# Mutating a helical minibinder against ribosomal protein uS8

The target was the bacterial small ribosomal subunit protein uS8, and the binder was a 75-residue miniprotein. All structures and binding effects described here were predicted by computation, and none was measured.

Target sequence: MDSISDLIVRIKNASDAEKDSVTISYSKIKAAVLDVLEKEGYVKSVTKRGKKIHKSIEIGLIYDQYGPRVKGVERVSKLSKRIYSGAADLKPVKHGHGMTILTTPKGVMTDREARKQKLGGELLFKIW

Starting design: GESREEMKARLSREIARYEAKSAALVKERRATMALRNATSSPELIAEYDARLKELFQQRVETFGLKQDAKDELDQ

A model of the two together, with the target as the first chain:
């Protein structure tokens, strides 16, 4: 399982189990993705733990009184097949109730932000 | 005062207590949701919604206290 697939599966599984948080190993791409998810309100905190080569990230999960914020995840690009899209071809997720996270020349961002900046890139995953 | 080893032991115990409380709050939330989903009585739904709100508030508070203890332990 690639690192992005592992990340989103861990978030979804921990959310379904109603865990307060989930801890993963650090990487630059995971941290960049999580910063976007925090900004967009899919996770409530992203906390680096440990030092140097033993760094990890603790991800605080969001709930309301009726259940988890994260309803679903879907991997788009895989290591065996990368999926790219131009800015004009980006489409809404779940009728606008979710988002696609992608890498662009200017960094990791949402489909909405990429469309606004007229950037295309590699589609990582969808979340809702 | 408190030695570093005593502080680490205290914080570890606090973290464990908060984790146990969070698990208990989740268990009650699930039971309360099941009762809420099983009834059409407006009065019972209102009672369950009030309890769900209270459980949610306690869960948020418990998480904050746990994270504070973890942050202190990391220092």
């Amino acid at each position: 399982m690639d690192s992005i697939s592992d990340l989103i599966v861990r978030i979804k599984n921990a959310s379904d189990a109603e865990k307060d948080s989930v801890t993963i190993s650090y990487s630059k791409i995971k941290a960049a993705v999580l910063d976007v998810l925090e900004k967009e309100g899919y996770v409530k905190s992203v906390t680096k733990r440990g030092k140097k080569i033993h760094k990890s990230i603790e991800i605080g999960l969001i709930y309301d009184q009726y259940g988890p914020r994260v309803k679903g995840v879907e991997r788009v690009s895989k290591l065996s097949k990368r999926i790219y899209s131009g800015a004009a071809d980006l489409k809404p997720v779940k009728h606008g109730h979710g988002m696609t996270i992608l890498t662009t020349p200017k960094g990791v961002m949402t489909d909405r932000e990429a469309r606004k900046q007229k950037l295309g890139g590699e589609l990582l995953f969808k979340i809702w | 005062g408190e030695s570093r080893e005593e502080m680490k032991a205290r914080l570890s115990r606090e973290i464990a207590r908060y984790e146990a409380k969070s698990a208990a709050l989740v268990k009650e939330r699930r039971a309360t949701m099941a009762l809420r989903n099983a009834t059409s009585s407006p009065e019972l739904i209102a009672e369950y919604d009030a309890r769900l709100k209270e459980l949610f508030q306690q869960r948020v508070e418990t998480f904050g206290l746990k994270q504070d203890a973890k942050d202190e332990l990391d220092q």

The starting design laid two helices against the target. From helix 1, Val26, Arg29 and Arg30 gathered around target Glu18, while Ser22 hydrogen-bonded to target Asp20. Binder Met33, Arg36, Asp49 and Leu52 surrounded target Tyr66. Along helix 2, Phe56 rested on the target's Tyr63–Gln65 loop, Arg59 paired with target Glu18 and Asp20, and Phe63 lay against target Asp20 and Lys44. Further on, binder Lys66 met target Asp20, Gln67 and Lys70 reached target Glu58, and Asp71 and Asp74 paired with target Arg49.

Each design was made from the best one so far, called the parent sequence, and compared with it.

## 1. R17G

R17G was predicted to be neutral. Neither arginine nor glycine made a lasting target contact from this helix 1 position, and the parent sequence was retained.

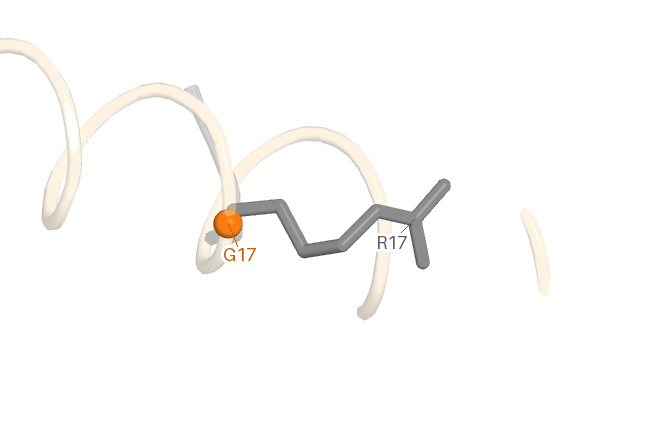
R17G, with no target residue near enough to draw; close-ups show the old side chain in gray, the new one in orange and target residues in blue. Dashes in these pictures mark polar contacts in a single prediction; the text counts only contacts that most of the models share.

## 2. P42E, F56L and Q67M

Together, P42E, F56L and Q67M came out ahead in the prediction. Position 42 did not engage the target before or after. The smaller Leu56 stayed against target Tyr63 and Asp64 but no longer reached Gln65, and Met67 replaced glutamine's hydrogen bond to target Glu58 with packing on the same residue. Binder Phe63 also gained contact with target Ser21 and Gly60, as did binder Lys70 with target Arg49.

Helix 2 may have settled more closely onto the target's strands, although no single mutation could be credited. All three were carried forward.

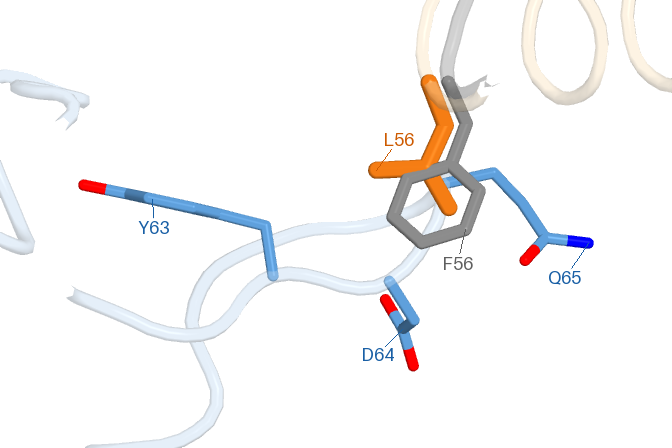
F56L beside target Tyr63, Asp64 and Gln65.

## 3. R59W

R59W was predicted to be severely damaging and was discarded. Arg59 had formed a salt bridge with target Glu18, hydrogen-bonded to its backbone and leaned on target Tyr63. With tryptophan, the binder could not be placed reliably. A rigid, uncharged ring probably could not reproduce arginine's combination of reach and charge.

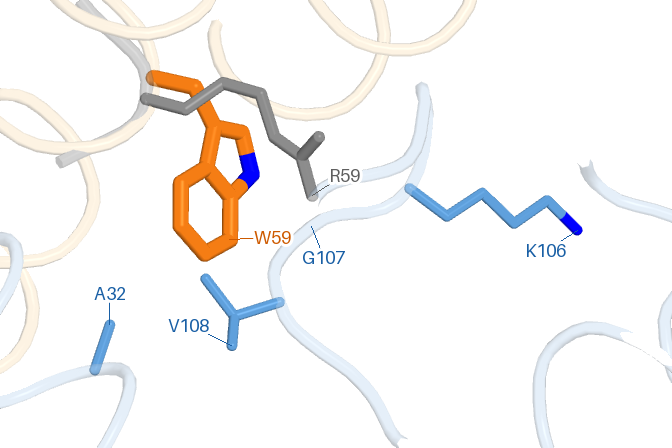
R59W, with the parent overlaid on the new pose, near target Ala32, Lys106, Gly107 and Val108.

## 4. M67F

The prediction put M67F about level with the parent sequence. Phenylalanine lay against target Thr47 instead of Glu58, while binder Phe63 lost touch with target Ser21 and Gly60. The new packing may have offset these losses. Met67 stayed.

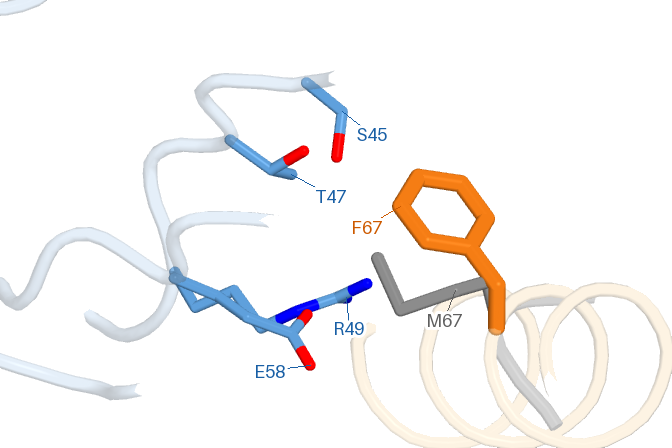
M67F among target Ser45, Thr47, Arg49 and Glu58.

## 5. R59V

The R59V design was expected to be a much weaker binder and was dropped. No dependable binding mode emerged. Valine was too short and nonpolar to replace arginine's bonds to target Glu18. Since small and large replacements fared similarly, the loss of arginine seemed a likelier cause than crowding alone.

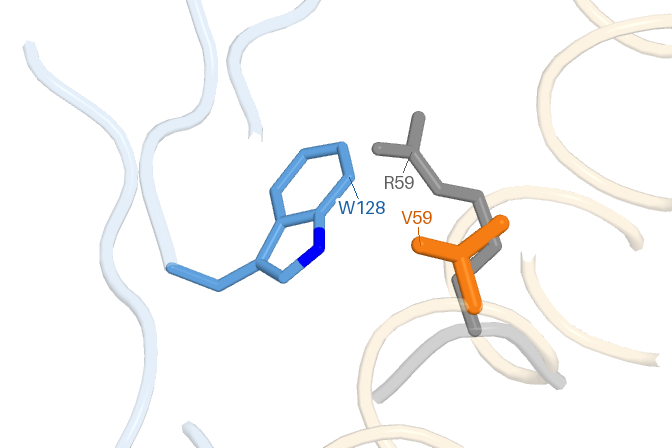
R59V, with the parent overlaid on the new pose, near target Trp128.

## 6. S22T, R59F and D74S

The combination of S22T, R59F and D74S came out far behind in the prediction and was set aside. It altered the residues linking binder position 22 to target Asp20, position 59 to target Glu18 and Tyr63, and position 74 to target Arg49, and it left the binder's placement uncertain. Given the earlier designs, losing Arg59 could have sufficed, so the effects of the other mutations remained unknown.

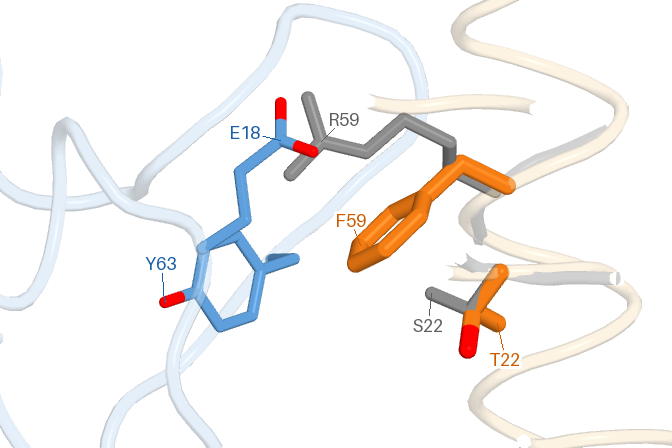
R59F and S22T, with the parent overlaid on the new pose, near target Glu18 and Tyr63.

## 7. R29F

R29F was predicted to be strongly deleterious. Arg29 had rested against target Glu18, paired with its charge and hydrogen-bonded to the backbone of target Gln65. Phenylalanine could supply neither polar interaction, which may explain why no well-defined complex was obtained. The parent sequence stood.

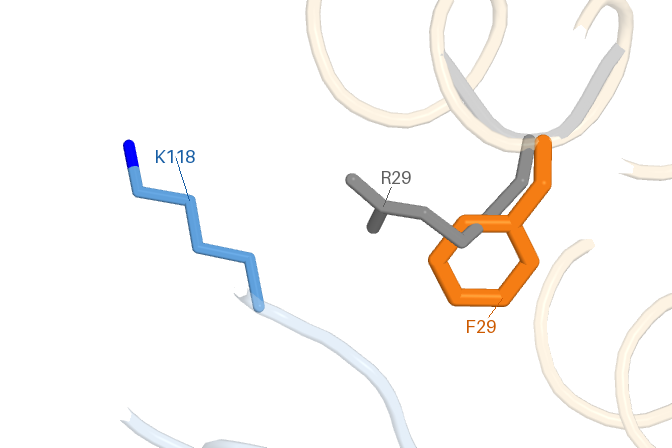
R29F, with the parent overlaid on the new pose, near target Lys118.

## 8. F63L

With F63L, the design was expected to be a far weaker binder. The phenyl ring had spanned target Asp20, Ser21, Lys44 and Gly60, whereas leucine reached only Asp20. A new hydrogen bond from binder Arg59 to the backbone of target Lys19 did not compensate. This patch apparently needed a broad, flat side chain beyond mere hydrophobicity, and Phe63 was kept.

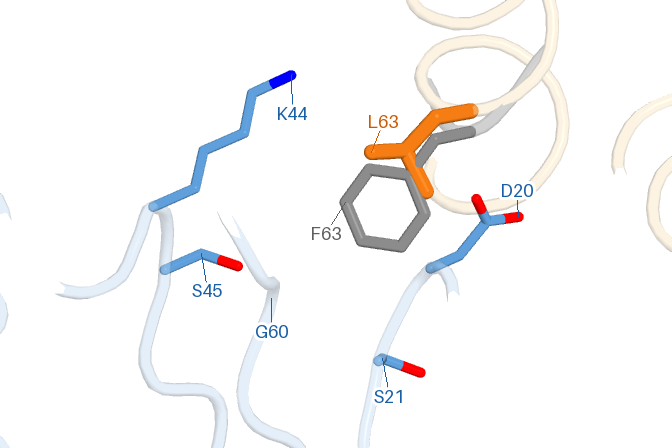
F63L against target Asp20, Ser21, Lys44, Ser45 and Gly60.

## 9. M67D

M67D came out behind in the prediction and was not adopted. Aspartate gained a salt bridge with target Arg49, but it put a negative charge close to target Glu58, where methionine had packed. Repulsion and lost packing plausibly outweighed the new pairing.

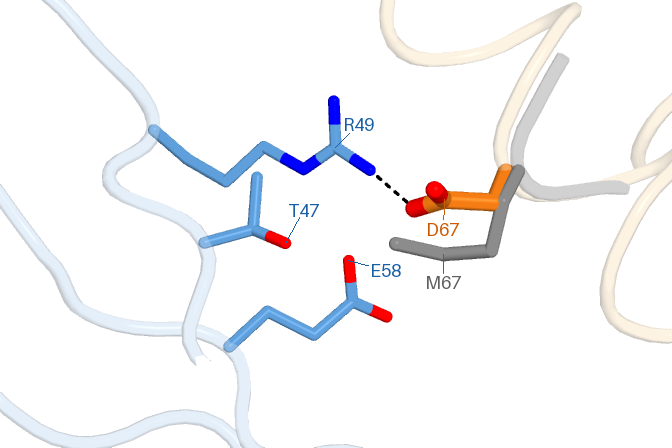
M67D beside target Thr47, Arg49 and Glu58.

## 10. V26H, F63E and K70R

Introducing V26H, F63E and K70R was predicted to be highly damaging, and none was retained. In the parent sequence, Val26 had touched target Glu18, Phe63 had covered the patch beside target Asp20, and Lys70 had engaged target Arg49 and Glu58. The mutant had no trustworthy pose. Exchanging the ring for a carboxylate near target Asp20 was a reasonable suspect, but its effect was not isolated.

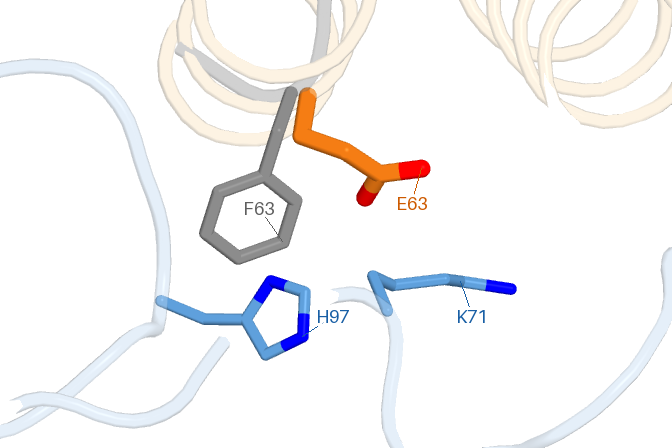
F63E, with the parent overlaid on the new pose, near target Lys71 and His97.

## 11. D68A

D68A was predicted to be beneficial and entered the parent sequence. Neither residue held a steady contact with the target, so the contacts did not explain the gain. Alanine's preference for helices may have steadied helix 2.

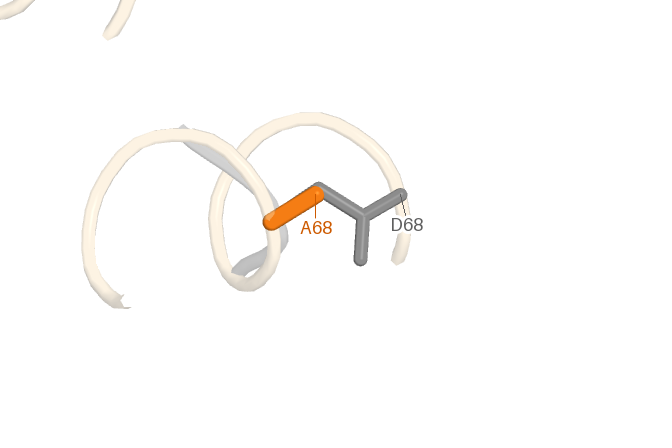
D68A, with no target residue near enough to draw.

## 12. R17G

On the updated parent sequence, R17G was again predicted to be tolerated, without advantage. Position 17 still made no persistent target contact with either residue, and arginine remained.

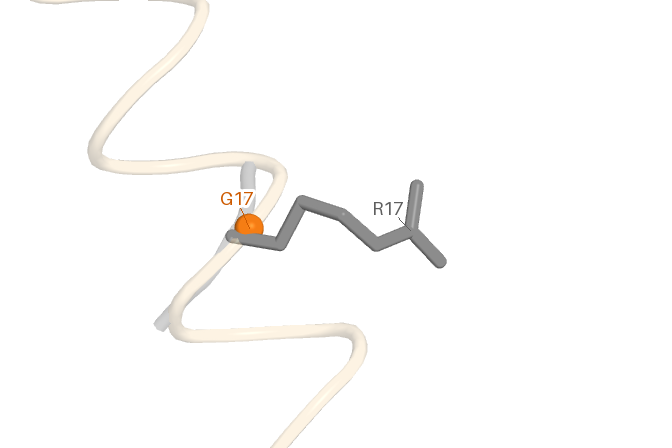
R17G, with no target residue within drawing distance.

## 13. V60N

The V60N design was expected to be a stronger binder and became the parent sequence. Valine had made no stable target contact, whereas the asparagine amide hydrogen-bonded to target Lys44. Binder Arg59 switched its salt bridge from target Glu18 to Asp20, binder Arg36 regained packing on target Tyr66, and binder Arg30 lost a hydrogen bond to the backbone of target Asp16. A polar partner for the lysine likely helped, though these rearrangements may also have contributed.

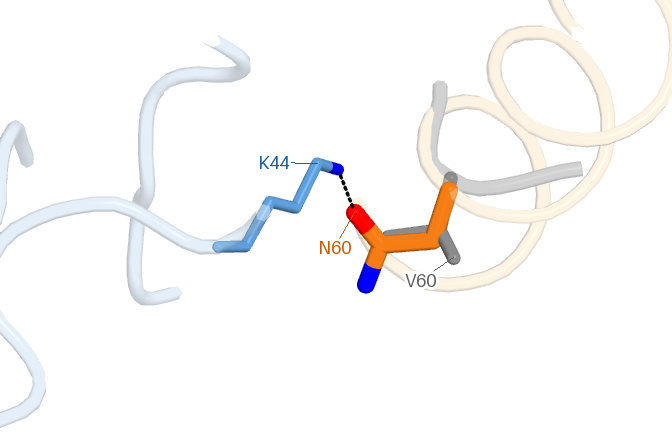
V60N beside target Lys44.

## 14. R29V

R29V was predicted to be deleterious and was rejected. Valine gave up the salt bridge to target Glu18 and found no replacement. Target Tyr66 also lost its packing with binder Met33 and Arg36 and its hydrogen bond with binder Asp49. Alongside R29F, this suggested that arginine's grip on target Glu18 helped seat the neighbouring part of the binder.

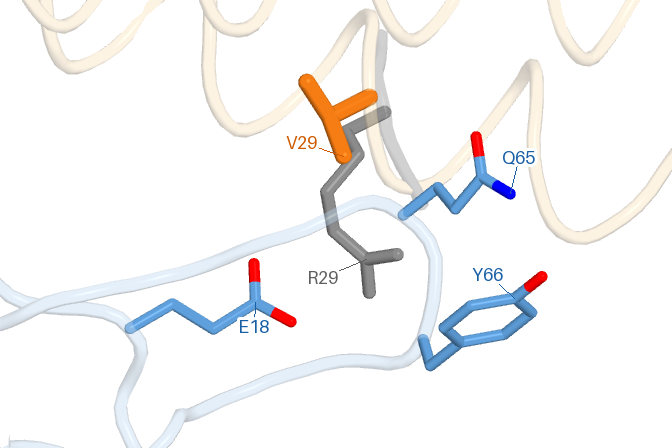
R29V near target Glu18, Gln65 and Tyr66.

## 15. D74E

D74E came out neither ahead nor behind in the prediction. Glutamate preserved the salt bridge with target Arg49, added packing against it and hydrogen-bonded to the backbone of target Gly50. The added contacts brought no evident benefit, perhaps because aspartate already supplied the charge pairing. Asp74 was kept.

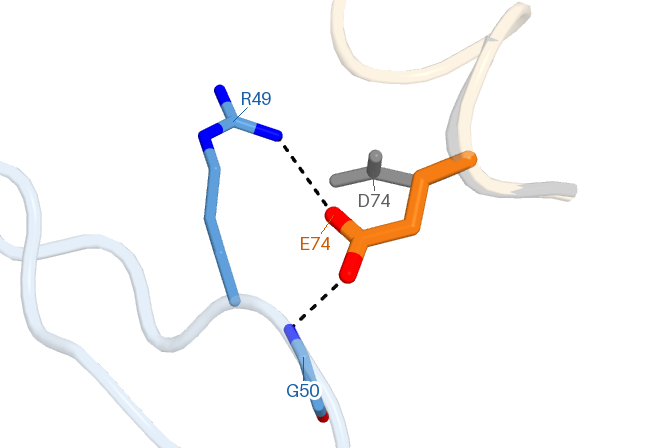
D74E beside target Arg49 and Gly50.

## 16. M67N

A weaker binder was expected from M67N. The short, polar asparagine lost methionine's packing on target Glu58 and made no lasting contact of its own. With aspartate also unfavorable and phenylalanine tolerated, this position seemed to prefer a larger, nonpolar side chain. Met67 was retained.

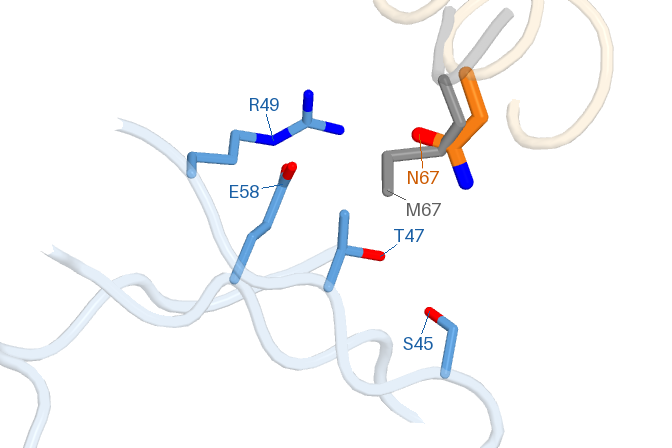
M67N among target Ser45, Thr47, Arg49 and Glu58.

## 17. F63N

F63N came out far behind in the prediction and was not kept. Like leucine, asparagine touched target Asp20 but left Ser21, Lys44 and Gly60 uncovered. Binder Asn60 lost its hydrogen bond to target Lys44, and binder Leu52 lost contact with target Gln65. Although binder Arg59 gained packing and a salt bridge with target Glu18, these apparently could not make up for the missing ring.

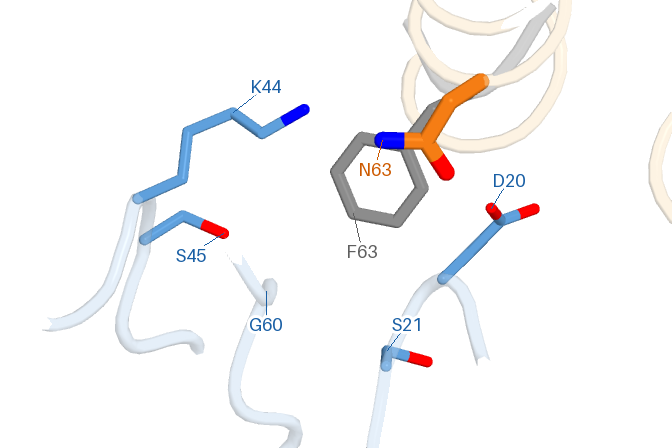
F63N against target Asp20, Ser21, Lys44, Ser45 and Gly60.

## The best design and what the target favored

Design 13 was the best overall. It carried P42E, F56L, V60N, Q67M and D68A, had a confidently modelled interface, and came out far ahead of the starting design in the prediction.

Final sequence: GESREEMKARLSREIARYEAKSAALVKERRATMALRNATSSEELIAEYDARLKELLQQRNETFGLKMAAKDELDQ

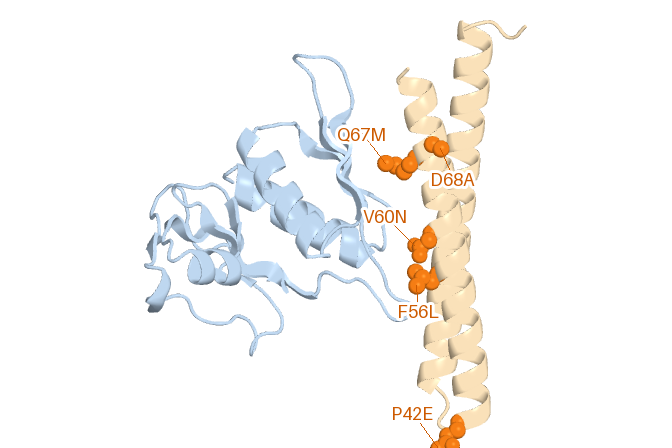
The final complex, with the target in pale blue, the binder in pale orange and side chains that differ from the start as orange spheres.

The predictions favored arginines at binder positions 29 and 59, facing the acidic loop that held target Glu18 and Asp20, and phenylalanine at position 63, spread across target Asp20, Ser21, Lys44 and Gly60. Around these, they favored a hydrogen-bonding asparagine at position 60 for target Lys44 and a sizeable nonpolar residue at position 67. Either acidic residue served at position 74, opposite target Arg49, and alanine was preferred over aspartate at the noncontacting position 68. The binder residues around target Tyr66 were never mutated, so their importance went untested.

The changes to avoid, according to the predictions, were hydrophobic replacements for Arg29 or Arg59, smaller nonaromatic replacements for Phe63, and short polar or acidic side chains at position 67 beside target Glu58.